# Refining an antibody Fv against a phage tail assembly protein

The target was a phage tail assembly protein from Bacillota.

Target sequence: MPQSNEYLIQFKKPYTFEGNEHTEVDLSNLENLTTGDLIRADGQFGESGQFAVMNEMTTGYACILAAKATGKPVEFFQQLPAVEGVKVKRVVMGFFNA

Starting Fv, numbered sequentially along each chain: VH: QVQLVQSGAEVKKPGASVKVSCKAFGYTFTDRYIHWVRQAPGQGLEWVGWINPRNGNTNYAQKFQGRVTMTRDTSISTAYMELSRLRSDDTAVYYCARFYIVYGLLDIWGQGTMVTVSS VL: DIQMTQSPSSVSASVGDRVTIACRASESILDSLNWYQQRPGKAPQLLIYAADTLESGVPSRFSGSGSGTDFTLTINSLQPEDFATYYCQQEQFGRITFGGGTKLEIK

Computed backbone of the complex, before any changes:
């Protein structure tokens, strides 16, 4: 059976964020991020007090890029249950490092 | 229908090389990583490595570093795994498999290619 | 890399029996544990993903459970087609580790 959207994450349980219930998030707009978006994400990651040799391997950076790709606040991703957050990280890392 | 079709069985002598092909059908080849997994007769599954068909980047299990080379030809939607300096314990079925990144799993497998290394 | 320890290495059972197979990770992998079935002479096929979610077309007699380091595959009321080898699998940073496999044989 063909996969329709490998960037779609369907949550195991409904996720409540700022009073609204969410059942999924679509990360396909990662494909549309520009170098400028990556530069801004690097700056935002540094401003959080985090520093890594390879930012793209961190959960914090993954949340920032997911937020930029979806237009959602970074807190949406930071407050996900860990089992959902790791899916976000896999998708982001697969896009930017091999 | 999504499938991966592999090249046919190979018989090789120790010290030779083998190159196994894996042709993708029914999806956009460059959208998904291809992993290679081998299985010696009567034994378990052993991960060899992956290739990202979009950019050609690879990652190999430490055991195969220096002996395995994974490549692809995007014009014919085909991935390759070449194993050099073969020895008898490289005798195995070699599978290619498509990666589904959200769950870190292999959702479509090729039929396998038997590589026999004997003197 | 994470080590995956699977037990037992083999089990002999009869049609209609209930069988439980265990898989342990050397460190927590949350629910990121997948199960494959491999029938003799065939490629492995995905059976269960994310610890407890059945792949499309998998009969309900199969179930998965666990989180963290300890996971279980259960087959209720074994059928003749269930006699196969079962593998657990995890992935971190693109790198895959399989359990050693559990061969399920007819008694």
């Amino acid at each position: 059976m063909p996969q329709s959207n490998e960037y779609l994450i369907q949550f195991k349980k409904p996720y409540t964020f700022e009073g609204n219930e969410h059942t999924e998030v679509d990360l396909s707009n990662l494909e549309n991020l520009t170098t400028g978006d990556l530069i801004r994400a690097d700056g935002q990651f540094g401003e959080s007090g985090q520093f890594a040799v390879m930012n793209e391997m961190t959960t914090g950076y993954a949340c920032i890029l997911a937020a930029k790709a979806t237009g959602k606040p970074v807190e949406f991703f930071q407050q996900l249950p860990a089992v959902e957050g790791v899916k976000v990280k896999r998708v982001v890392m697969g896009f930017f490092n091999a | 229908q999504v499938q991966l079709v592999q090249s046919g069985a190979e018989v090789k002598k120790p010290g030779a090389s083998v190159k196994v092909s894996c042709k993708a059908f029914g999806y956009t080849f460059t959208d998904r990583y291809i992993h290679w997994v081998r299985q010696a007769p009567g034994q378990g599954l052993e991960w060899v490595g992956w290739i990202n068909p979009r950019n050609g980047n690879t990652n190999y299990a430490q055991k195969f570093q220096g002996r395995v080379t994974m490549t692809r030809d995007t014009s014919i939607s085909t991935a390759y795994m070449e194993l050099s300096r073969l020895r008898s314990d490289d005798t195995a079925v070699y599978y290619c498999a498509r990666f589904y990144i959200v769950y870190g799993l292999l959702d479509i497998w090729g039929q396998g290619t038997m590589v026999t290394v004997s003197s | 890399d994470i080590q995956m320890t699977q037990s037992p290495s083999s089990v002999s059972a009869s049609v209609g029996d209930r069988v439980t197979i265990a898989c342990r990770a050397s460190e927590s992998i949350l629910d990121s544990l997948n199960w494959y079935q491999q029938r003799p002479g065939k490629a492995p096929q995905l059976l269960i993903y994310a610890a407890d979610t059945l792949e499309s077309g998998v009969p309900s007699r199969f179930s998965g459970s666990g989180s963290g380091t300890d996971f279980t595959l259960t087959i209720n009321s074994l059928q003749p087609e269930d006699f196969a080898t079962y593998y657990c699998q995890q992935e971190q940073f693109g790198r895959i580790t399989f359990g050693g496999g559990t061969k399920l044989e007819i008694k």

All structures and outcomes here were computed, and none was checked by experiment.

## VH CDR-H1 and the target's C-terminus

The first candidate swapped Y to F at position 33 of VH. The tyrosine had hydrogen-bonded to the backbone of target G94 and N97 and rested against A98. The calculation barely distinguished it from the starting design, which remained the parent, the design on which further swaps were made. The phenylalanine kept no consistent contact, suggesting that the tyrosine's interactions added little in this setting.

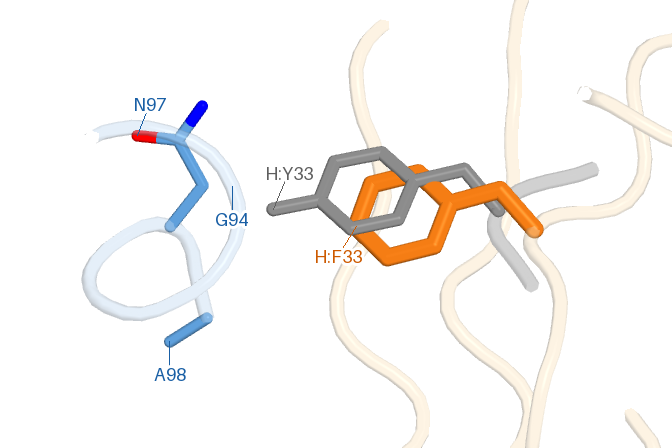
Y to F at VH position 33 beside target G94, N97 and A98, with the old side chain gray, the new one orange and target residues blue. Here and below, any dashes link polar atoms that lie close in one sampled model; the discussion ignores those that don't recur across predictions.

## The VL loops

The next candidate swapped D to S at position 31 of VL, in CDR-L1, where the aspartate had formed a salt bridge with target K12 and touched V83. It was a far poorer predicted binder and was discarded. The Fv could not be placed reliably on the target, so the cause was uncertain, but losing the negative charge opposite K12 was a plausible one.

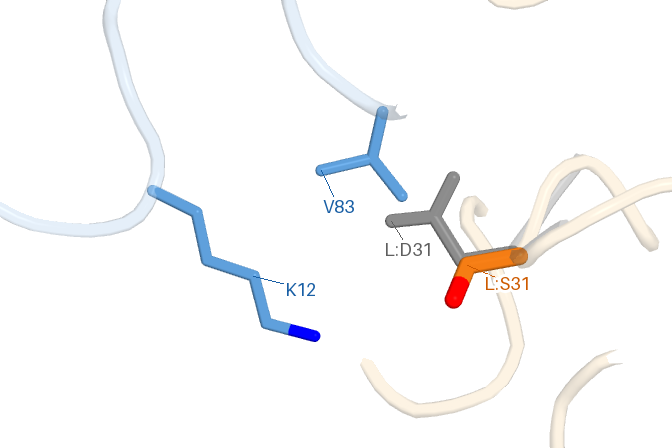
D to S at VL position 31, with target K12 and V83.

Two VL swaps then came together: S to E at position 32 and F to M at position 93, in CDR-L3. The serine had hydrogen-bonded to target R90, and the phenylalanine had lain against target M93. The calculation disfavored the pair, and the parent stood. VL E32 formed a salt bridge with target R90, and the new methionine touched target M57 and M93. However, VH Y33, W50 and I101 lost contacts with target G94, A98 and V91, respectively, which may have outweighed the gains.

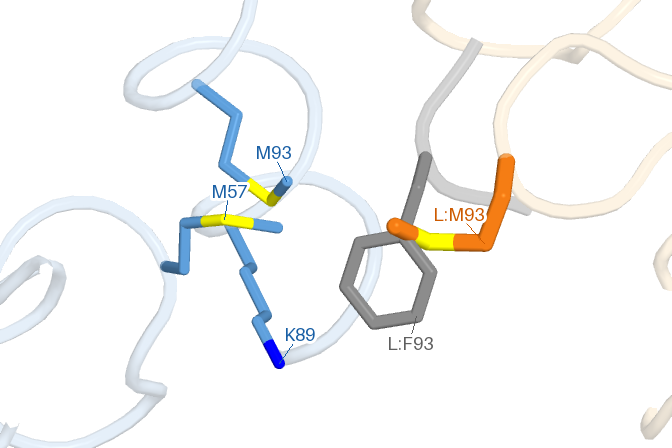
F to M at VL position 93, with target M57, K89 and M93.

## CDR-H3 and neighboring loops

One candidate combined R to N at position 98 and Y to A at position 100 of VH with L to P at position 30 of VL. In CDR-H3, the arginine had grazed target Q3 and the tyrosine had leaned on target E6, while the VL leucine had covered target A82 and V86. The combination was strongly disfavored by the calculation and was dropped. No dependable binding geometry emerged. Lost packing or a proline-distorted loop could have been responsible, but the swaps could not be judged separately.

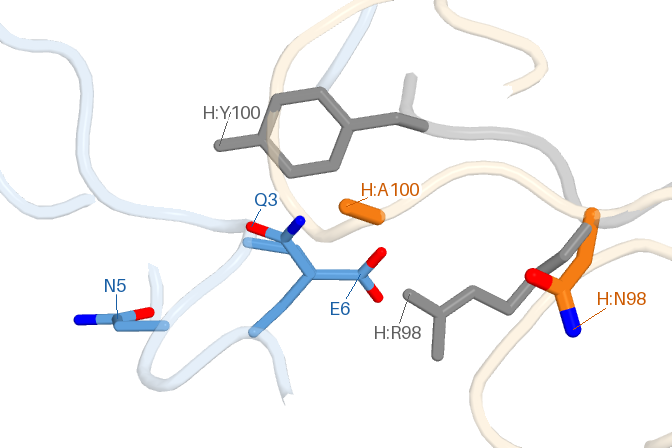
Y to A at VH position 100 and R to N at VH position 98, laid onto the parent's pose, with target Q3, N5 and E6.

Another swapped N to I at position 57 and G to Q at position 104 of VH. The asparagine, in CDR-H2, had no lasting contact, and the glycine, in CDR-H3, had only brushed target R90. This was a poorer predicted binder, so neither swap was kept. VH Q104 packed against and hydrogen-bonded to target R90, while VH I57 stayed unengaged. CDR-H2 gained contacts with the target's C-terminus, but VH Y33, W50 and I101 lost some of theirs, perhaps because added bulk shifted the fit.

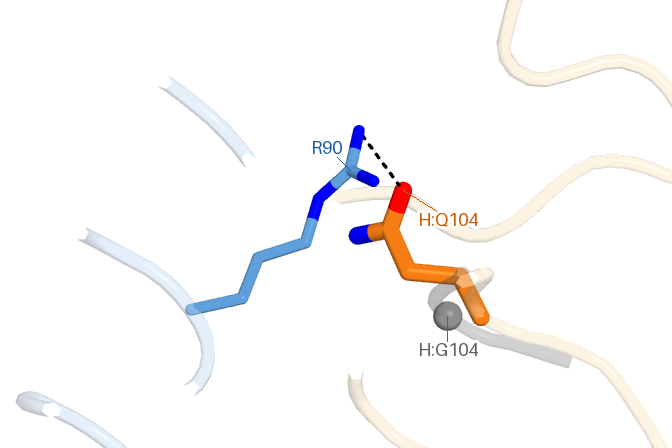
G to Q at VH position 104, with target R90.

## CDR-H2 and the end of the target's last helix

The following candidate swapped N to R at position 52 of VH, where the asparagine had no regular partner on the target. The calculation favored it, and it became the parent. The arginine hydrogen-bonded to the backbone of target G94 and F95 and packed against F95. Among other gains, VH R54 formed a salt bridge with target E31. Helix C-termini expose carbonyl oxygens, which probably suited a long, positively charged hydrogen-bond donor.

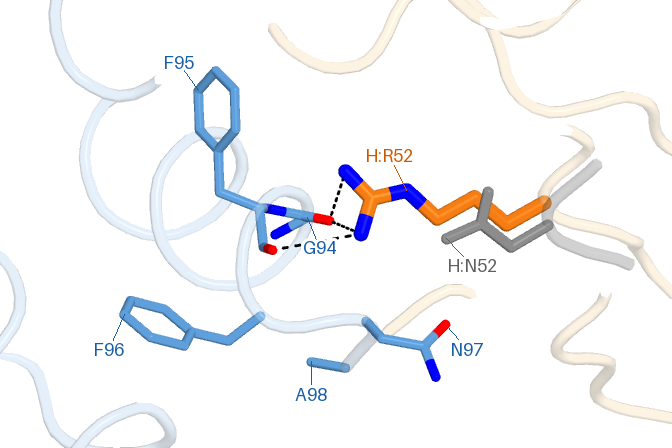
N to R at VH position 52, with target G94 through A98.

Next came R to W at position 52 with N to Q at position 55, both in VH. The arginine had held target G94 and F95, and the asparagine had just reached target N97. A poorer predicted binder resulted, and the parent was retained. Both new side chains settled against target A98. The backbone hydrogen bonds from position 52 were gone, a likely cost, although the glutamine could also have contributed.

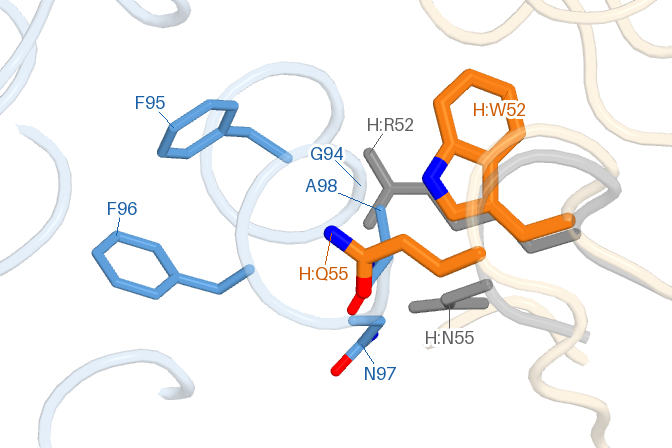
R to W at VH position 52 and N to Q at VH position 55, with target G94 through A98.

## The VH loops around the target's N-terminus

VH Y100 now packed against target M1 and E6 and hydrogen-bonded to the backbone of P2. A swap of Y to V at position 100 was neither favored nor disfavored by the calculation, so the tyrosine stayed. Valine kept only the M1 contact, while VH N55 gained contacts with target N97 and A98. A small nonpolar side chain apparently sufficed, possibly helped by those gains.

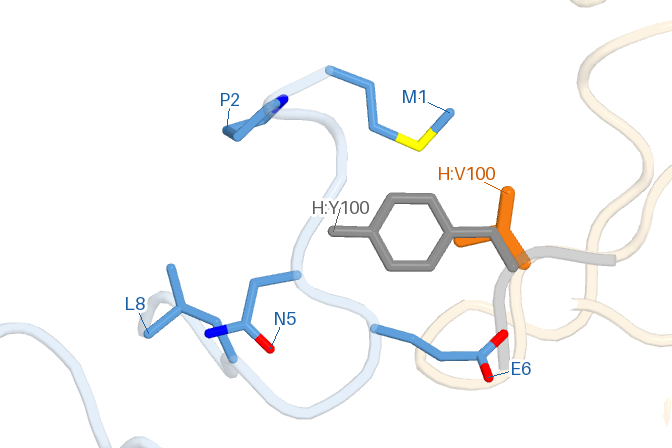
Y to V at VH position 100, with target M1, P2 and E6.

The same tyrosine, with the same contacts, was then replaced in a swap of Y to N at position 100. This candidate was disfavored by the calculation and set aside. The asparagine hydrogen-bonded to the backbone of target Q3, but target M1 lost its packing with this position, VH L105 and VL L46. The comparison with valine suggested that covering M1 mattered more than supplying a hydrogen bond.

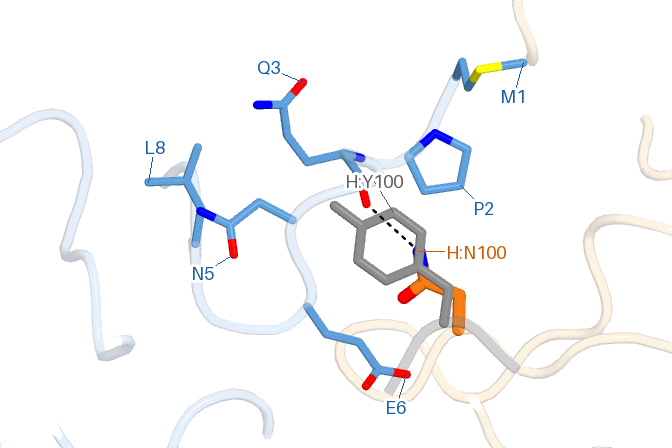
Y to N at VH position 100, with target M1, P2, Q3 and E6.

The next candidate paired D to R at position 31 with I to V at position 101 of VH. The aspartate, in CDR-H1, had skimmed target E6, and the isoleucine had packed against target R90, V91 and G94. It was a better predicted binder and became the parent. VH R31 formed salt bridges with target E6 and E31, VH V101 still touched R90 and V91, and VH N57 reached the backbone of target A98. Reversing a charge near acidic residues plausibly helped, though neither swap was tested alone.

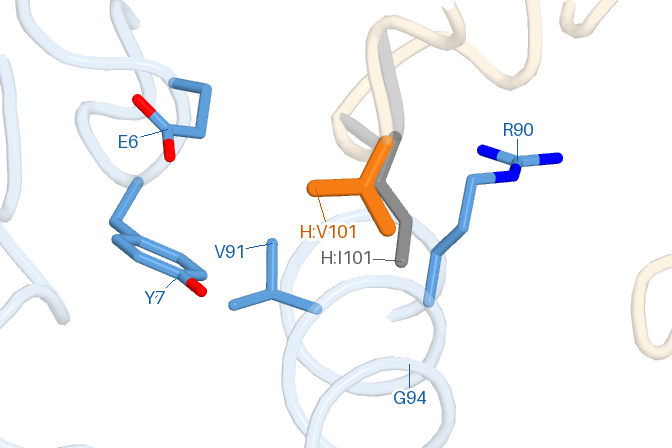
I to V at VH position 101, with target E6, R90, V91 and G94.

On this parent, N to V at position 55 accompanied Y to V at position 100 of VH. The asparagine had touched target A98, and the tyrosine had contacted target M1, P2 and E6. The calculation heavily disfavored the candidate, and it was dropped. VH V55 found no stable partner, and VH V100 lay against target Q3 and E6 instead of M1. VH R31 lost its salt bridge to E6, and VH R52 its hydrogen bond to F95. Because valine at position 100 had been tolerated earlier, the swap at 55 or the changed parent probably mattered.

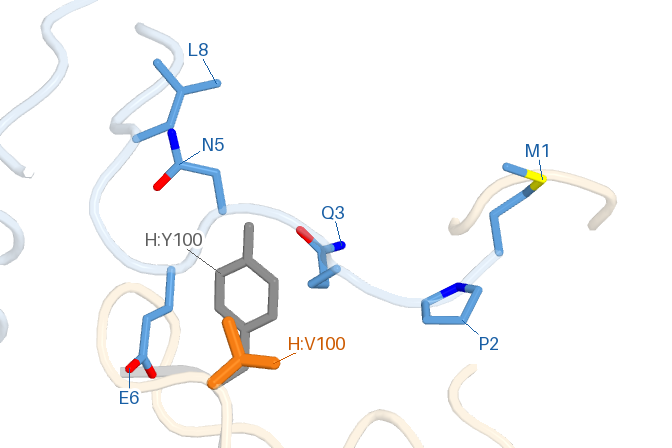
Y to V at VH position 100, with target M1, P2, Q3 and E6.

A single swap followed, Y to H at position 100 of VH, replacing the ring that touched target M1, P2 and E6 and hydrogen-bonded to the P2 backbone. It gave a poorer predicted binder, leaving the parent unchanged. Histidine retained only the M1 contact, and VL E91 lost its backbone hydrogen bond to target R90. Within this loop, the smaller, more polar ring seemed to fit less well.

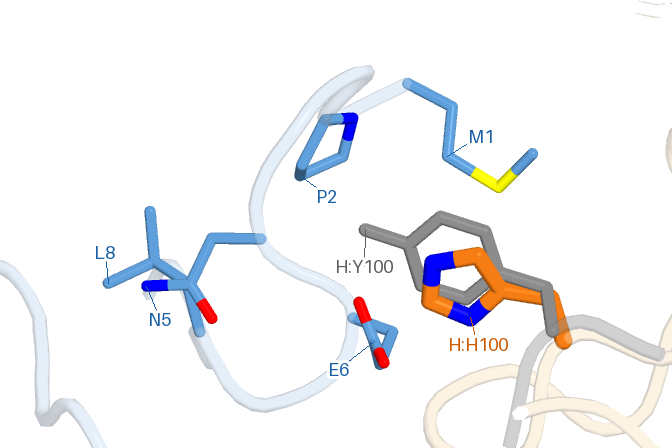
Y to H at VH position 100, with target M1, P2 and E6.

Another candidate swapped V to A at position 102 of VH, where the valine had rested on target I9 and K87. It came out about level with the parent in the calculation and was not adopted. The alanine's backbone hydrogen-bonded to that of target E6, and VH Y100 reached target N5, but VH R31 lost its salt bridges. A shorter side chain may have let the backbones approach at the expense of other contacts.

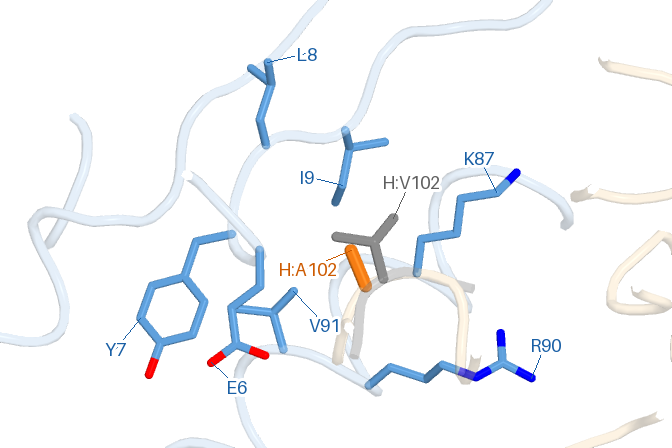
V to A at VH position 102, with target E6, I9 and K87.

Three VH swaps were then combined: Y to F at position 33, Y to H at position 100 and V to I at position 101. On the target, Y33 had engaged G94 and N97, Y100 had engaged M1, P2 and E6, and V101 had touched R90 and V91. The set was disfavored by the calculation and was not kept. The phenylalanine moved to target A98, the histidine missed P2, and the isoleucine added G94. Lost polar contacts, including the salt bridge from VH R32 to target E6, may have explained the decline.

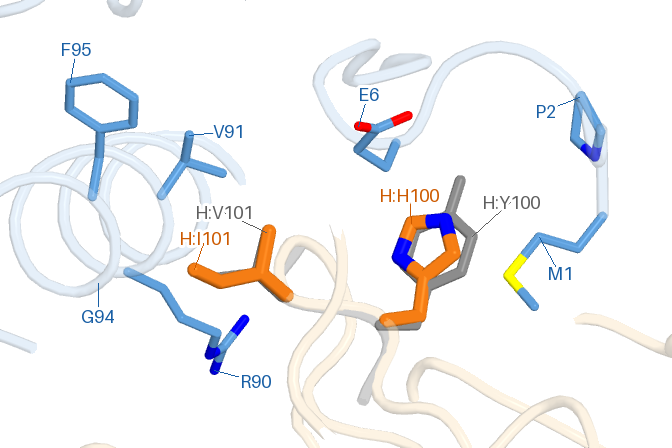
V to I at VH position 101 and Y to H at VH position 100, with target M1, E6, R90, V91 and G94.

A related candidate combined Y to H at position 100, V to I at position 101 and V to A at position 102 of VH. The tyrosine had contacted target M1, P2 and E6, the first valine R90 and V91, and the second I9 and K87. This set was favored by the calculation and was kept. VH H100 preserved the tyrosine's contacts and added a hydrogen bond to the backbone of target N5. The backbones of VH I101 and A102 both bonded to target E6, and that of A102 also to R90, although VH R31 lost its salt bridges. Neither histidine nor alanine had helped alone, so the neighboring swaps probably cooperated to seat the loop.

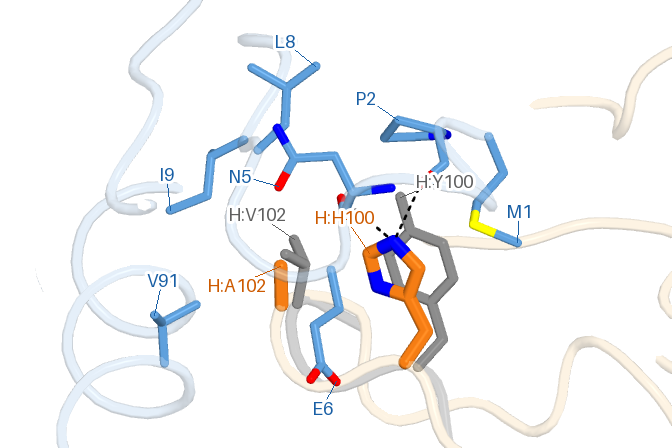
Y to H at VH position 100 and V to A at VH position 102, with target M1, P2, N5, E6 and I9.

## The whole interface

That candidate was the best overall and a far better predicted binder than the starting Fv. It differed from the start at VH R31, R52, H100 and A102, with position 101 restored to isoleucine.

Final Fv: VH: QVQLVQSGAEVKKPGASVKVSCKAFGYTFTRRYIHWVRQAPGQGLEWVGWIRPRNGNTNYAQKFQGRVTMTRDTSISTAYMELSRLRSDDTAVYYCARFHIAYGLLDIWGQGTMVTVSS VL: DIQMTQSPSSVSASVGDRVTIACRASESILDSLNWYQQRPGKAPQLLIYAADTLESGVPSRFSGSGSGTDFTLTINSLQPEDFATYYCQQEQFGRITFGGGTKLEIK

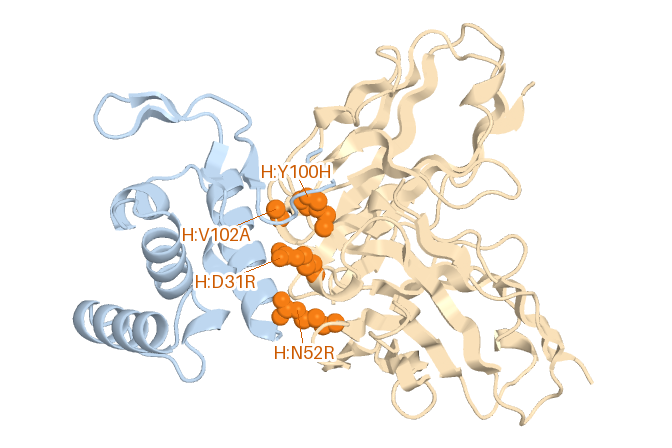
The final complex, with the target pale blue, the binder pale orange and side chains that differ from the start as orange spheres.

The predictions favored a binder that held both ends of the target chain. At the C-terminal helix, the clearest preference was for arginine at VH 52, a long donor able to reach the backbone of target G94 and F95. At the N-terminus, they favored VH H100, I101 and A102 as a unit: a hydrogen-bonding ring, a branched hydrophobic residue and a small side chain. Complementary charges surrounded these contacts, with VH R32 and R54 facing target E6 and E31, VL D31 and D52 facing target K12, and VL E91 facing target R90. VL L30 and F93 supplied nonpolar packing.

The predictions argued against removing the acid at VL 31, or placing asparagine or histidine at VH 100 without changing its neighbors. Candidates that replaced VH N55, or put larger residues at VL 32 or VH 104 beside target R90, were also disfavored, although those swaps were only tested alongside others.